# Side-chain substitutions in a minibinder for TorD

The target is the chaperone protein TorD from Desulfitobacterium.

Target sequence: MLTLTLSDILIYTKTRQQCWHLFSGALNRQPNSEFVDDILMVLERAPDPLIGLSPDFTQGMQWMQQLRQEAQAQGIAAVTTALNVEWLRLFRGVKPDQRFKPARASAYAVYDNQSLLEYYARAGLKTAHPYLEPDYAGVQFAFMAKLVSRELSYRNENAVQEVRGSIRQERGFWHEHMSWLPQLCSQGGEQAETAFYRGLLLFLAGFIKLEQLWLDECI

Starting binder sequence: SYKNFYKFLILYVLLVIMAATLELIRLRRAAEDSGDDDAEELEKEIKRIEKALQKFIQQFLDDPELRKAFEEYLSNDGDGDEDFDEDEFEEA

The two are predicted to dock like this:
């Protein structure tokens, strides 16, 4: 299987698109009790990690497994409430004693929102979410998922120049608009209080390291 | 809302596969650029990672429910891969 991976750039590109999409969904929606139930059932079946290759993902899964212990100790309703409070605190900036920055690029640096909107418009898109801001991490993740989806379509058509153009767009967006994400992950690692969001932020931290390597060194 | 049911397991599996794949790509390029002794050590590490990833994937494939969930997720090609939740973007 793995001896085929370089000829399997299509599979890797599809995987990249899926990961951006999944992280977008995770940051854009508050969990409910049905979601927590479903995650707990899935966690019972998770494969053992690859030791030594993916420490962020190994540690992230270890935190995710502690969600099961939290649910046993506190009940599903209490865990769900804790996750909703933490989503608001970590990502939306809703907290009485504000030391957290919301998960928005403009909270982490002087940020050119006009350049961001122009980037979306050059891709033929404008933001449509009723309350998520254009520079919110989950919206940026959704945009990257759309760019990678276009790259995938061009690869399936063997449209070499269009693939190169898509990669330039991905690199440009990555470097110009997403360089704040390591600080988001670092803040979350220091301040997350729930097992679920500690695990999710480790998954994200590992993923952005892989994206950095892919975009800068491998394609 | 429950559309995320398998998504975090799939995300975890995909992330592990990505990490192993990327490391293999980097090691293979390094082995091509190296002298004989260094290349031999790199090929040994390549085979170790390939074996570890095979074992990881086999755990996934040995569970029929996980395999079916993964196959269903990967076969989703296109139209409306989410339900009617609000999209972050519209055509400009």
């Amino acid at each position: 299987m793995l001896t085929l991976t370089l000829s399997d750039i299509l599979i890797y590109t599809k995987t990249r698109q899926q990961c951006w999409h999944l992280f977008s969904g995770a940051l854009n929606r508050q969990p409910n009790s049905e979601f927590v139930d479903d995650i707990l059932m899935v966690l019972e079946r998770a494969p053992d990690p690859l030791i030594g290759l993916s420490p962020d993902f190994t540690q992230g899964m270890q935190w995710m497994q502690q969600l099961r212990q939290e649910a046993q100790a506190q009940g599903i309703a209490a865990v769900t409430t804790a996750l909703n409070v933490e989503w608001l605190r970590l990502f939306r900036g809703v907290k009485p004693d504000q030391r957290f920055k919301p998960a928005r690029a403009s909270a982490y640096a002087v940020y050119d929102n006009q350049s961001l909107l122009e980037y979306y418009a050059r891709a033929g898109l404008k933001t449509a979410h009723p309350y998520l801001e254009p520079d919110y991490a989950g919206v940026q993740f959704a945009f990257m998922a759309k760019l990678v989806s276009r790259e995938l379509s061009y690869r399936n058509e063997n449209a070499v120049q269009e693939v190169r153009g898509s990669i330039r767009q991905e690199r440009g967006f990555w470097h110009e608009h997403m360089s704040w994400l390591p600080q988001l992950c670092s803040q979350g690692g220091e301040q997350a209080e729930t097992a679920f969001y500690r695990g999710l932020l480790l998954f994200l931290a590992g993923f952005i390291k892989l994206e950095q390597l892919w975009l800068d060194e491998c394609i | 809302s429950y559309k995320n049911f398998y998504k975090f397991l799939i995300l975890y599996v995909l992330l592990v596969i990505m990490a192993a794949t990327l490391e293999l790509i980097r090691l293979r390029r390094a082995a091509e650029d190296s002298g004989d002794d260094d290349a031999e050590e790199l090929e040994k590490e390549i085979k170790r990672i390939e074996k570890a990833l095979q074992k990881f994937i086999q755990q996934f494939l040995d569970d029929p429910e996980l395999r079916k969930a993964f196959e269903e997720y990967l076969s989703n090609d296109g139209d409306g891969d989410e339900d009617f939740d609000e999209d972050e973007f519209e055509e400009a």

All structures here are computed, and the effects of substitutions are inferred from those predictions rather than measured.

## Design 1: Asp86, Val87, Gln91

With the starting binder as the reference, aspartate in place of Glu86, valine in place of Asp87 and glutamine in place of Glu91 look like a wash in silico. These positions lie around the binder's short C-terminal strand and had little contact with TorD. Val87 adds backbone hydrogen bonding with target His129, but the other two only graze the surface.

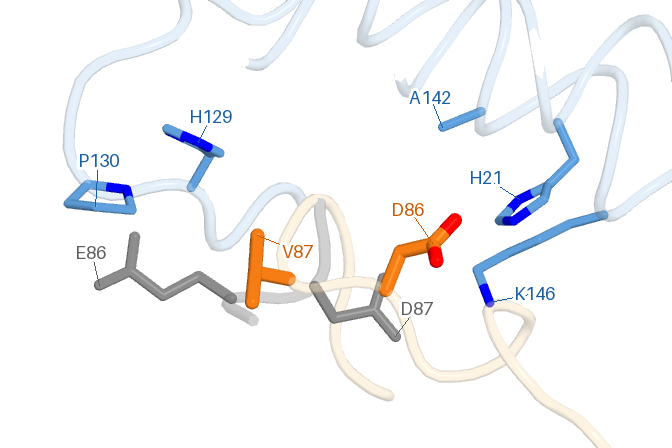
Valine in place of Asp87 and aspartate in place of Glu86 near target His21 and His129, with old side chains gray, new ones orange and target residues blue. Dashes in these pictures mark polar contacts in a single prediction; the text counts only contacts that most of the models share.

## Design 2: Asp5, Leu18, Ile59, Tyr65

Aspartate in place of Phe5, leucine in place of Met18, isoleucine in place of Gln59 and tyrosine in place of Glu65 are predicted to be neutral for affinity. In the binder's first helix, Leu18 keeps methionine's contacts and adds target Arg16 and Leu210. However, Asp5 sits near the like charge of target Asp38, Ile59 loses a hydrogen bond to target Asp48, and Tyr65 gives up a salt bridge with target Arg45. Gains and losses may cancel.

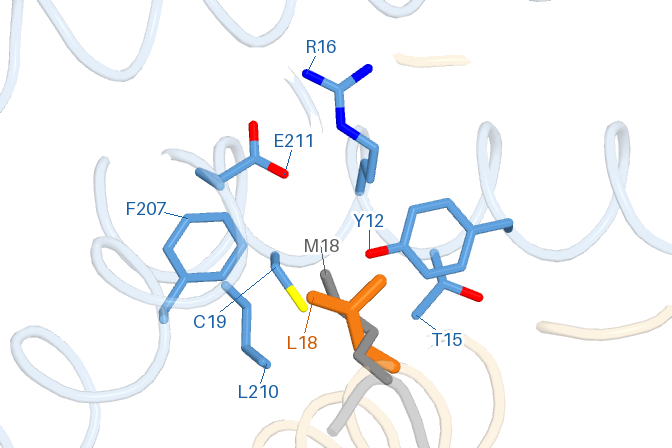
Leucine in place of Met18 among target Tyr12, Thr15, Arg16, Phe207 and Leu210.

## Design 3: Lys11, Arg22, Thr85

With lysine in place of Leu11, arginine in place of Leu22 and threonine in place of Asp85, predicted binding is judged worse than the reference's. Two charges now occupy hydrophobic positions on the first helix. Lys11 loses target Cys19 and Phe23, while Arg22 trades target Leu213, Trp214 and Cys218 for a salt bridge with Glu217. That bridge probably cannot repay the lost nonpolar contact.

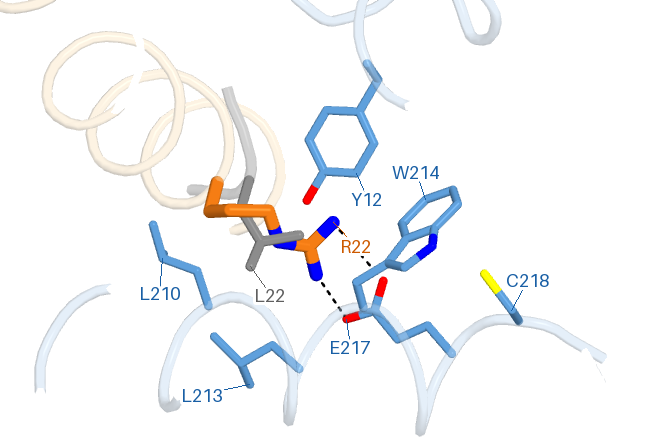
Arginine in place of Leu22 beside target Leu210, Leu213, Trp214 and Glu217.

## Design 4: Met49, Lys81, Val89

The design with methionine in place of Ile49, lysine in place of Asp81 and valine in place of Phe89 is expected to bind less strongly than the reference. On the binder's strand, Phe89 fills a largely hydrophobic pocket. Valine still touches target Leu125, Ala142 and Phe143 but falls short of Tyr120, Val139 and Lys146, among others. An underfilled pocket is the likeliest cause, since contacts at the other two positions hardly change.

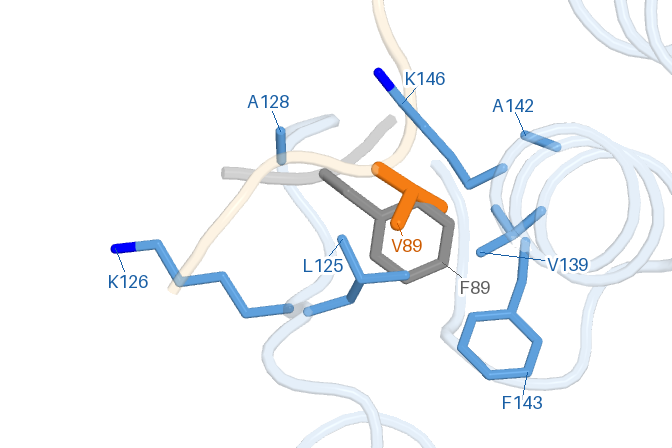
Valine in place of Phe89 near target Leu125, Val139, Ala142 and Phe143.

## Design 5: Pro11, Ile20, Ser21, Ile22

Proline in place of Leu11, isoleucine in place of Ala20, serine in place of Thr21 and isoleucine in place of Leu22 make the modelled interaction neither stronger nor weaker. Ile20 settles against target Leu50 and Leu53, and Ser21 hydrogen-bonds to target Tyr12, perhaps offsetting the reduced reach of Ile22. Pro11 loses target Cys19 and Phe23, as lysine did, so those contacts appear dispensable here. Its tolerance is surprising, since proline usually disrupts helices.

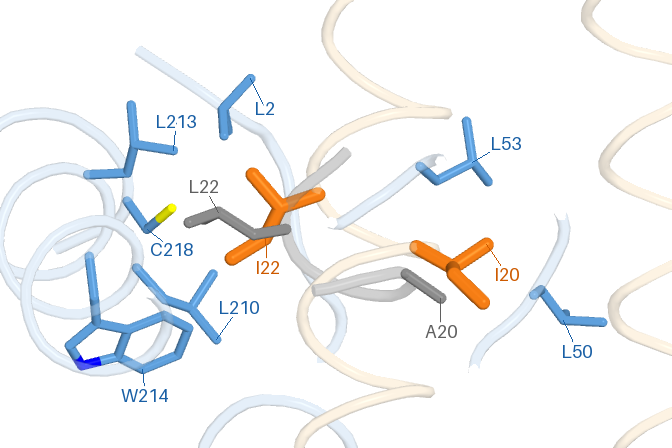
Isoleucine in place of both Leu22 and Ala20, near target Leu50, Leu53 and Cys218.

## Design 6: Val49, Met56, Asn57, Asn87

With valine in place of Ile49, methionine in place of Phe56, asparagine in place of Ile57 and asparagine in place of Asp87, predicted affinity slips. On the binder's second helix, Phe56 covered Pro47, Asp48 and Leu50 of a target loop, whereas methionine reaches only Leu50. Asn57 also lets go of target Met1. The helix seems to miss this nonpolar surface, while Val49 and Asn87 keep their predecessors' contacts.

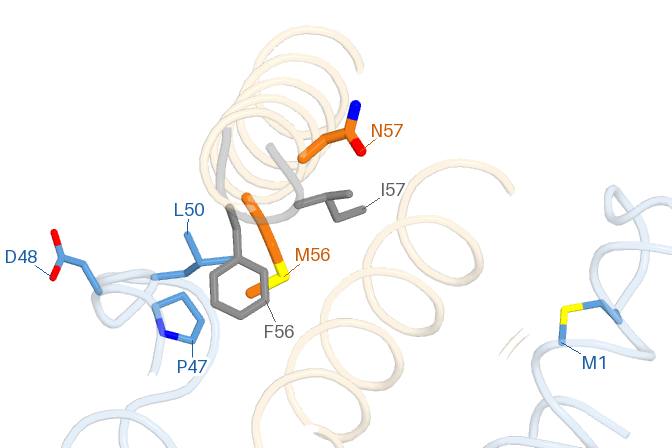
Methionine in place of Phe56 and asparagine in place of Ile57, with target Met1, Pro47, Asp48 and Leu50.

## Design 7: Met5, Phe22, Arg73, Glu87

Checked in silico, methionine in place of Phe5, phenylalanine in place of Leu22, arginine in place of Tyr73 and glutamate in place of Asp87 look like an even trade. Phe22 touches the same hydrophobic patch as leucine, so its bulk finds no new partners. On the binder's third helix, Arg73 stays against target Gln18 and adds a hydrogen bond to it. Met5 retains only target Met41.

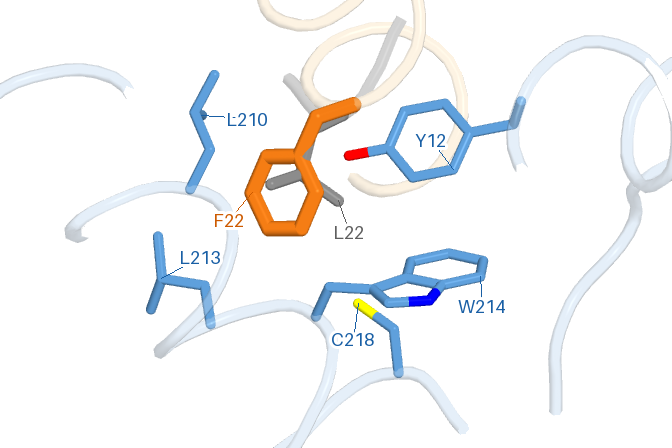
Phenylalanine in place of Leu22 beside target Leu210, Leu213, Trp214 and Cys218.

## Design 8: Phe24, Gln63, Glu66

Phenylalanine in place of Leu24, glutamine in place of Asp63 and glutamate in place of Leu66 reduce predicted affinity. The salt bridge to target Arg45 moves from binder position 63 to 66, and Gln63 hydrogen-bonds to that arginine's backbone. Phe24 picks up target Leu2. These changes look harmless and do not readily explain the drop. The starting binder remains the reference.

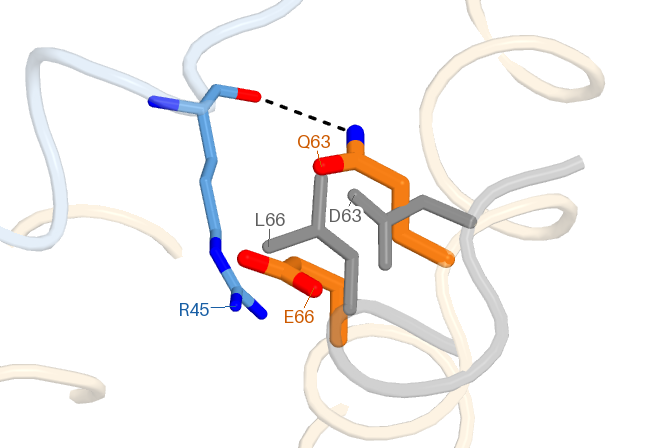
Glutamine in place of Asp63 and glutamate in place of Leu66 around target Arg45.

## Design 9: Val22, Phe73, Met74, Leu88

With valine in place of Leu22, phenylalanine in place of Tyr73, methionine in place of Leu74 and leucine in place of Glu88, computed binding is judged better. Val22 keeps target Leu210 and Leu213, trading Trp214 and Cys218 for Tyr12. Phe73, lacking tyrosine's hydroxyl, meets target Leu22 as well as Gln18, and Met74 leans on target Lys14.

Leu88 gives up a hydrogen bond to target Asn28 but rests against His129 and preserves the backbone pairing with Ala128. A better nonpolar fit may explain the gain, though no single substitution can take the credit. All four carry forward as the new reference.

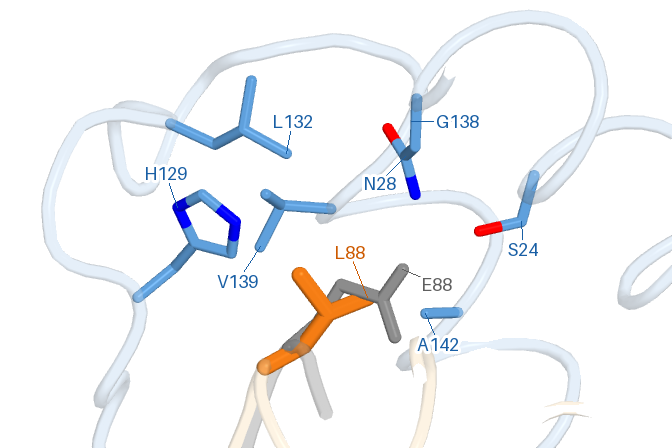
Leucine in place of Glu88 near target Asn28, His129 and Ala142.

## Design 10: Glu6, Phe15, Asn73, Ala79

The design with glutamate in place of Tyr6, phenylalanine in place of Leu15, asparagine in place of Phe73 and alanine in place of Asp79 is predicted to bind far less strongly than the reference. Binder Leu15 nestled among four target phenylalanines. The larger ring loses Phe23 and Phe203 and shifts toward Gly206 and Leu210, suggesting a poor fit. Meanwhile Glu6 loses target Val42 and Arg45, Asn73 only skims target Gln18, and Ala79 leaves target His21. Any of these could contribute.

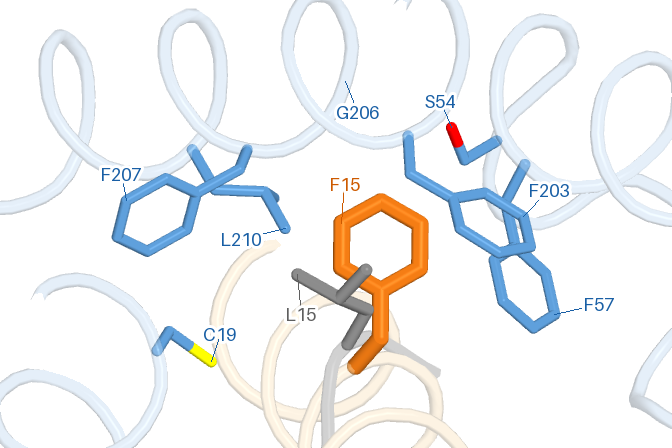
Phenylalanine in place of Leu15 among target Phe57, Phe203, Gly206, Phe207 and Leu210.

## Design 11: Arg84, Ala88, Leu89

Arginine in place of Phe84, alanine in place of Leu88 and leucine in place of Phe89 leave the predicted interaction about as strong as the reference's. Unlike the shorter valine, Leu89 still reaches target Tyr120 and Val139, which may be enough to satisfy the pocket. Ala88 keeps the backbone pairing with target Ala128, suggesting that a large side chain is optional there. Position 84 had little contact to lose.

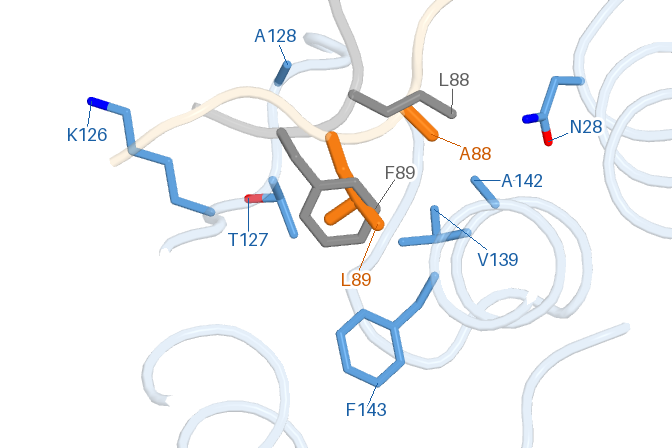
Leucine in place of Phe89 and alanine in place of Leu88, near target Ala128, Val139, Ala142 and Phe143.

## Design 12: Lys28, Val49, Glu53, Met89

With lysine in place of Arg28, valine in place of Ile49, glutamate in place of Leu53 and methionine in place of Phe89, modelled affinity is preserved. Long, flexible Met89 spans the pocket from target Tyr120 to Lys146, again suggesting that reach matters more than aromaticity. Lys28 keeps its contact with target Leu2, while Val49 and Glu53 sit at the fringe of the interface.

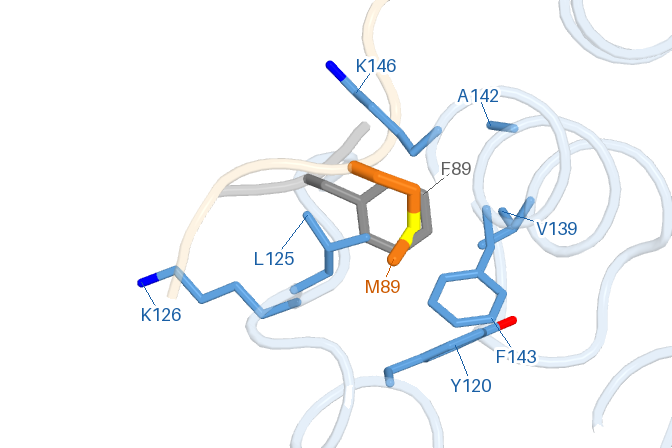
Methionine in place of Phe89 among target Tyr120, Leu125, Phe143 and Lys146.

## Design 13: Tyr14, Val19, Val52, Ile73

Tyrosine in place of Leu14, valine in place of Ala19, valine in place of Ala52 and isoleucine in place of Phe73 look like a major downgrade in silico. The first three add bulk and reach target Gln18, Leu53 and Ile51, respectively, but new contacts can also mean crowding. Ile73 loses target Gln18 and Leu22. Tyrosine, arginine and phenylalanine all reached Gln18 from this position, whereas isoleucine and asparagine fall short, which may contribute to both steep declines.

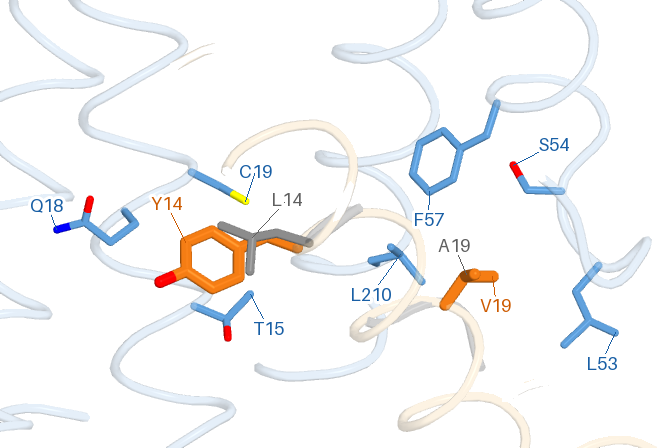
Valine in place of Ala19 and tyrosine in place of Leu14, near target Thr15, Gln18, Leu53 and Phe57.

## Design 14: Tyr56, Val85, Lys92

Tyrosine in place of Phe56, valine in place of Asp85 and lysine in place of Ala92 lower predicted affinity. Val85 loses aspartate's hydrogen bond to target His21. Tyr56 touches more of the target loop around Pro47, but neighboring binder Gln59 loses its hold there, including a hydrogen bond to Asp48. These losses may outweigh the contact that terminal Lys92 adds with target Ala121 while staying paired with Gly124.

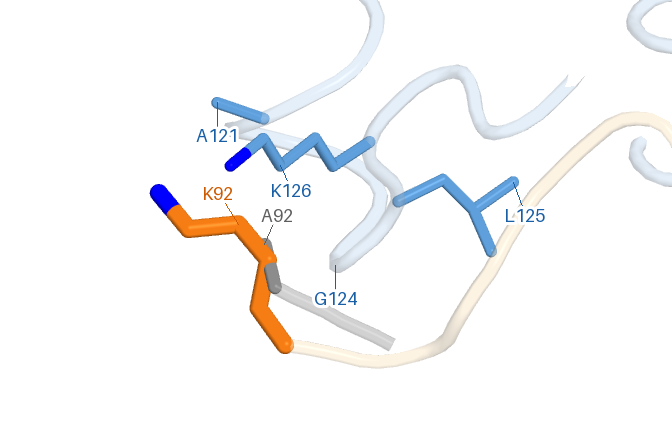
Lysine in place of Ala92 beside target Ala121, Gly124, Leu125 and Lys126.

## Design 15: Lys2, Ala5, Asn66

With lysine in place of Tyr2, alanine in place of Phe5 and asparagine in place of Leu66, predicted binding is judged better than the reference's. Lys2 takes over Phe5's former contacts with target Asp38, Met41 and Val42, while little Ala5 tucks against target Phe35 and Ile39. Binder Phe8 shifts toward target Ala26, Phe35 and Leu200, so removing bulk may let the helix seat more closely. Asn66 adds a hydrogen bond to the backbone of target Arg45. The three contributions cannot be separated, and all are kept.

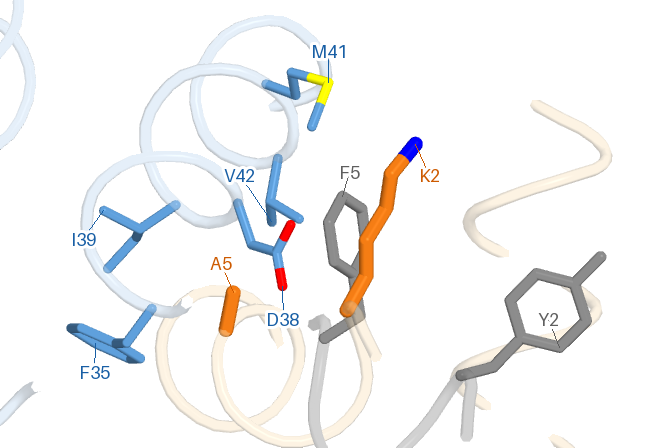
Alanine in place of Phe5 and lysine in place of Tyr2, with the old binder overlaid on the new pose beside target Phe35, Asp38, Ile39, Met41 and Val42.

## What TorD wants from a binder

The best design overall is Design 15, which also carries the substitutions of Design 9. It is predicted to bind far better than the starting binder, with a confidently modelled interface.

Final binder sequence: SKKNAYKFLILYVLLVIMAATVELIRLRRAAEDSGDDDAEELEKEIKRIEKALQKFIQQFLDDPENRKAFEEFMSNDGDGDEDFDEDLFEEA

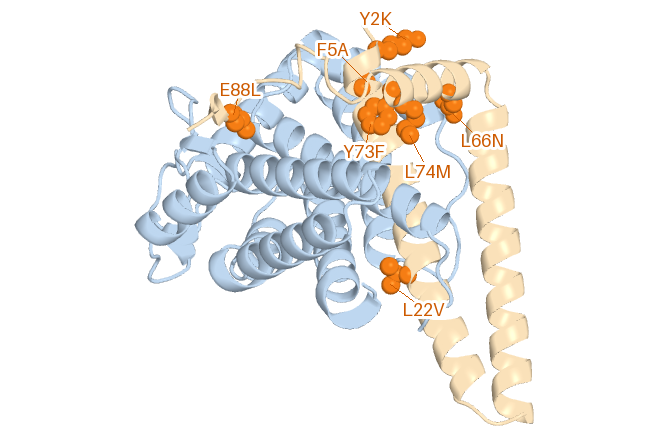
The final complex, with the target pale blue, the binder pale orange and side chains that differ from the start shown as orange spheres.

The predictions favor a long hydrophobic helix, with binder Phe8, Tyr12, Leu15, Met18 and Ala19 lying along a surface rich in target phenylalanines. They favor an uncharged, nonpolar residue at binder position 22 and, tentatively, alanine at 5 paired with lysine at 2. From the other helices, Phe56 covers the target loop at Pro47, Phe73 reaches target Gln18 and Leu22, and Asp63, Glu65 and Asn66 gather around target Arg45.

A second anchor comes from binder positions 88, 90 and 92, whose backbones pair with target Ala128, Lys126 and Gly124. Position 89 appears to need a hydrophobic side chain with enough reach: phenylalanine, leucine or methionine.

Because the substitutions came in groups, the warnings are inferences. The predictions argue against extra bulk at binder positions 14, 15 and 19, charges at 11 and 22, replacing Phe56, and short side chains at 73 or 89.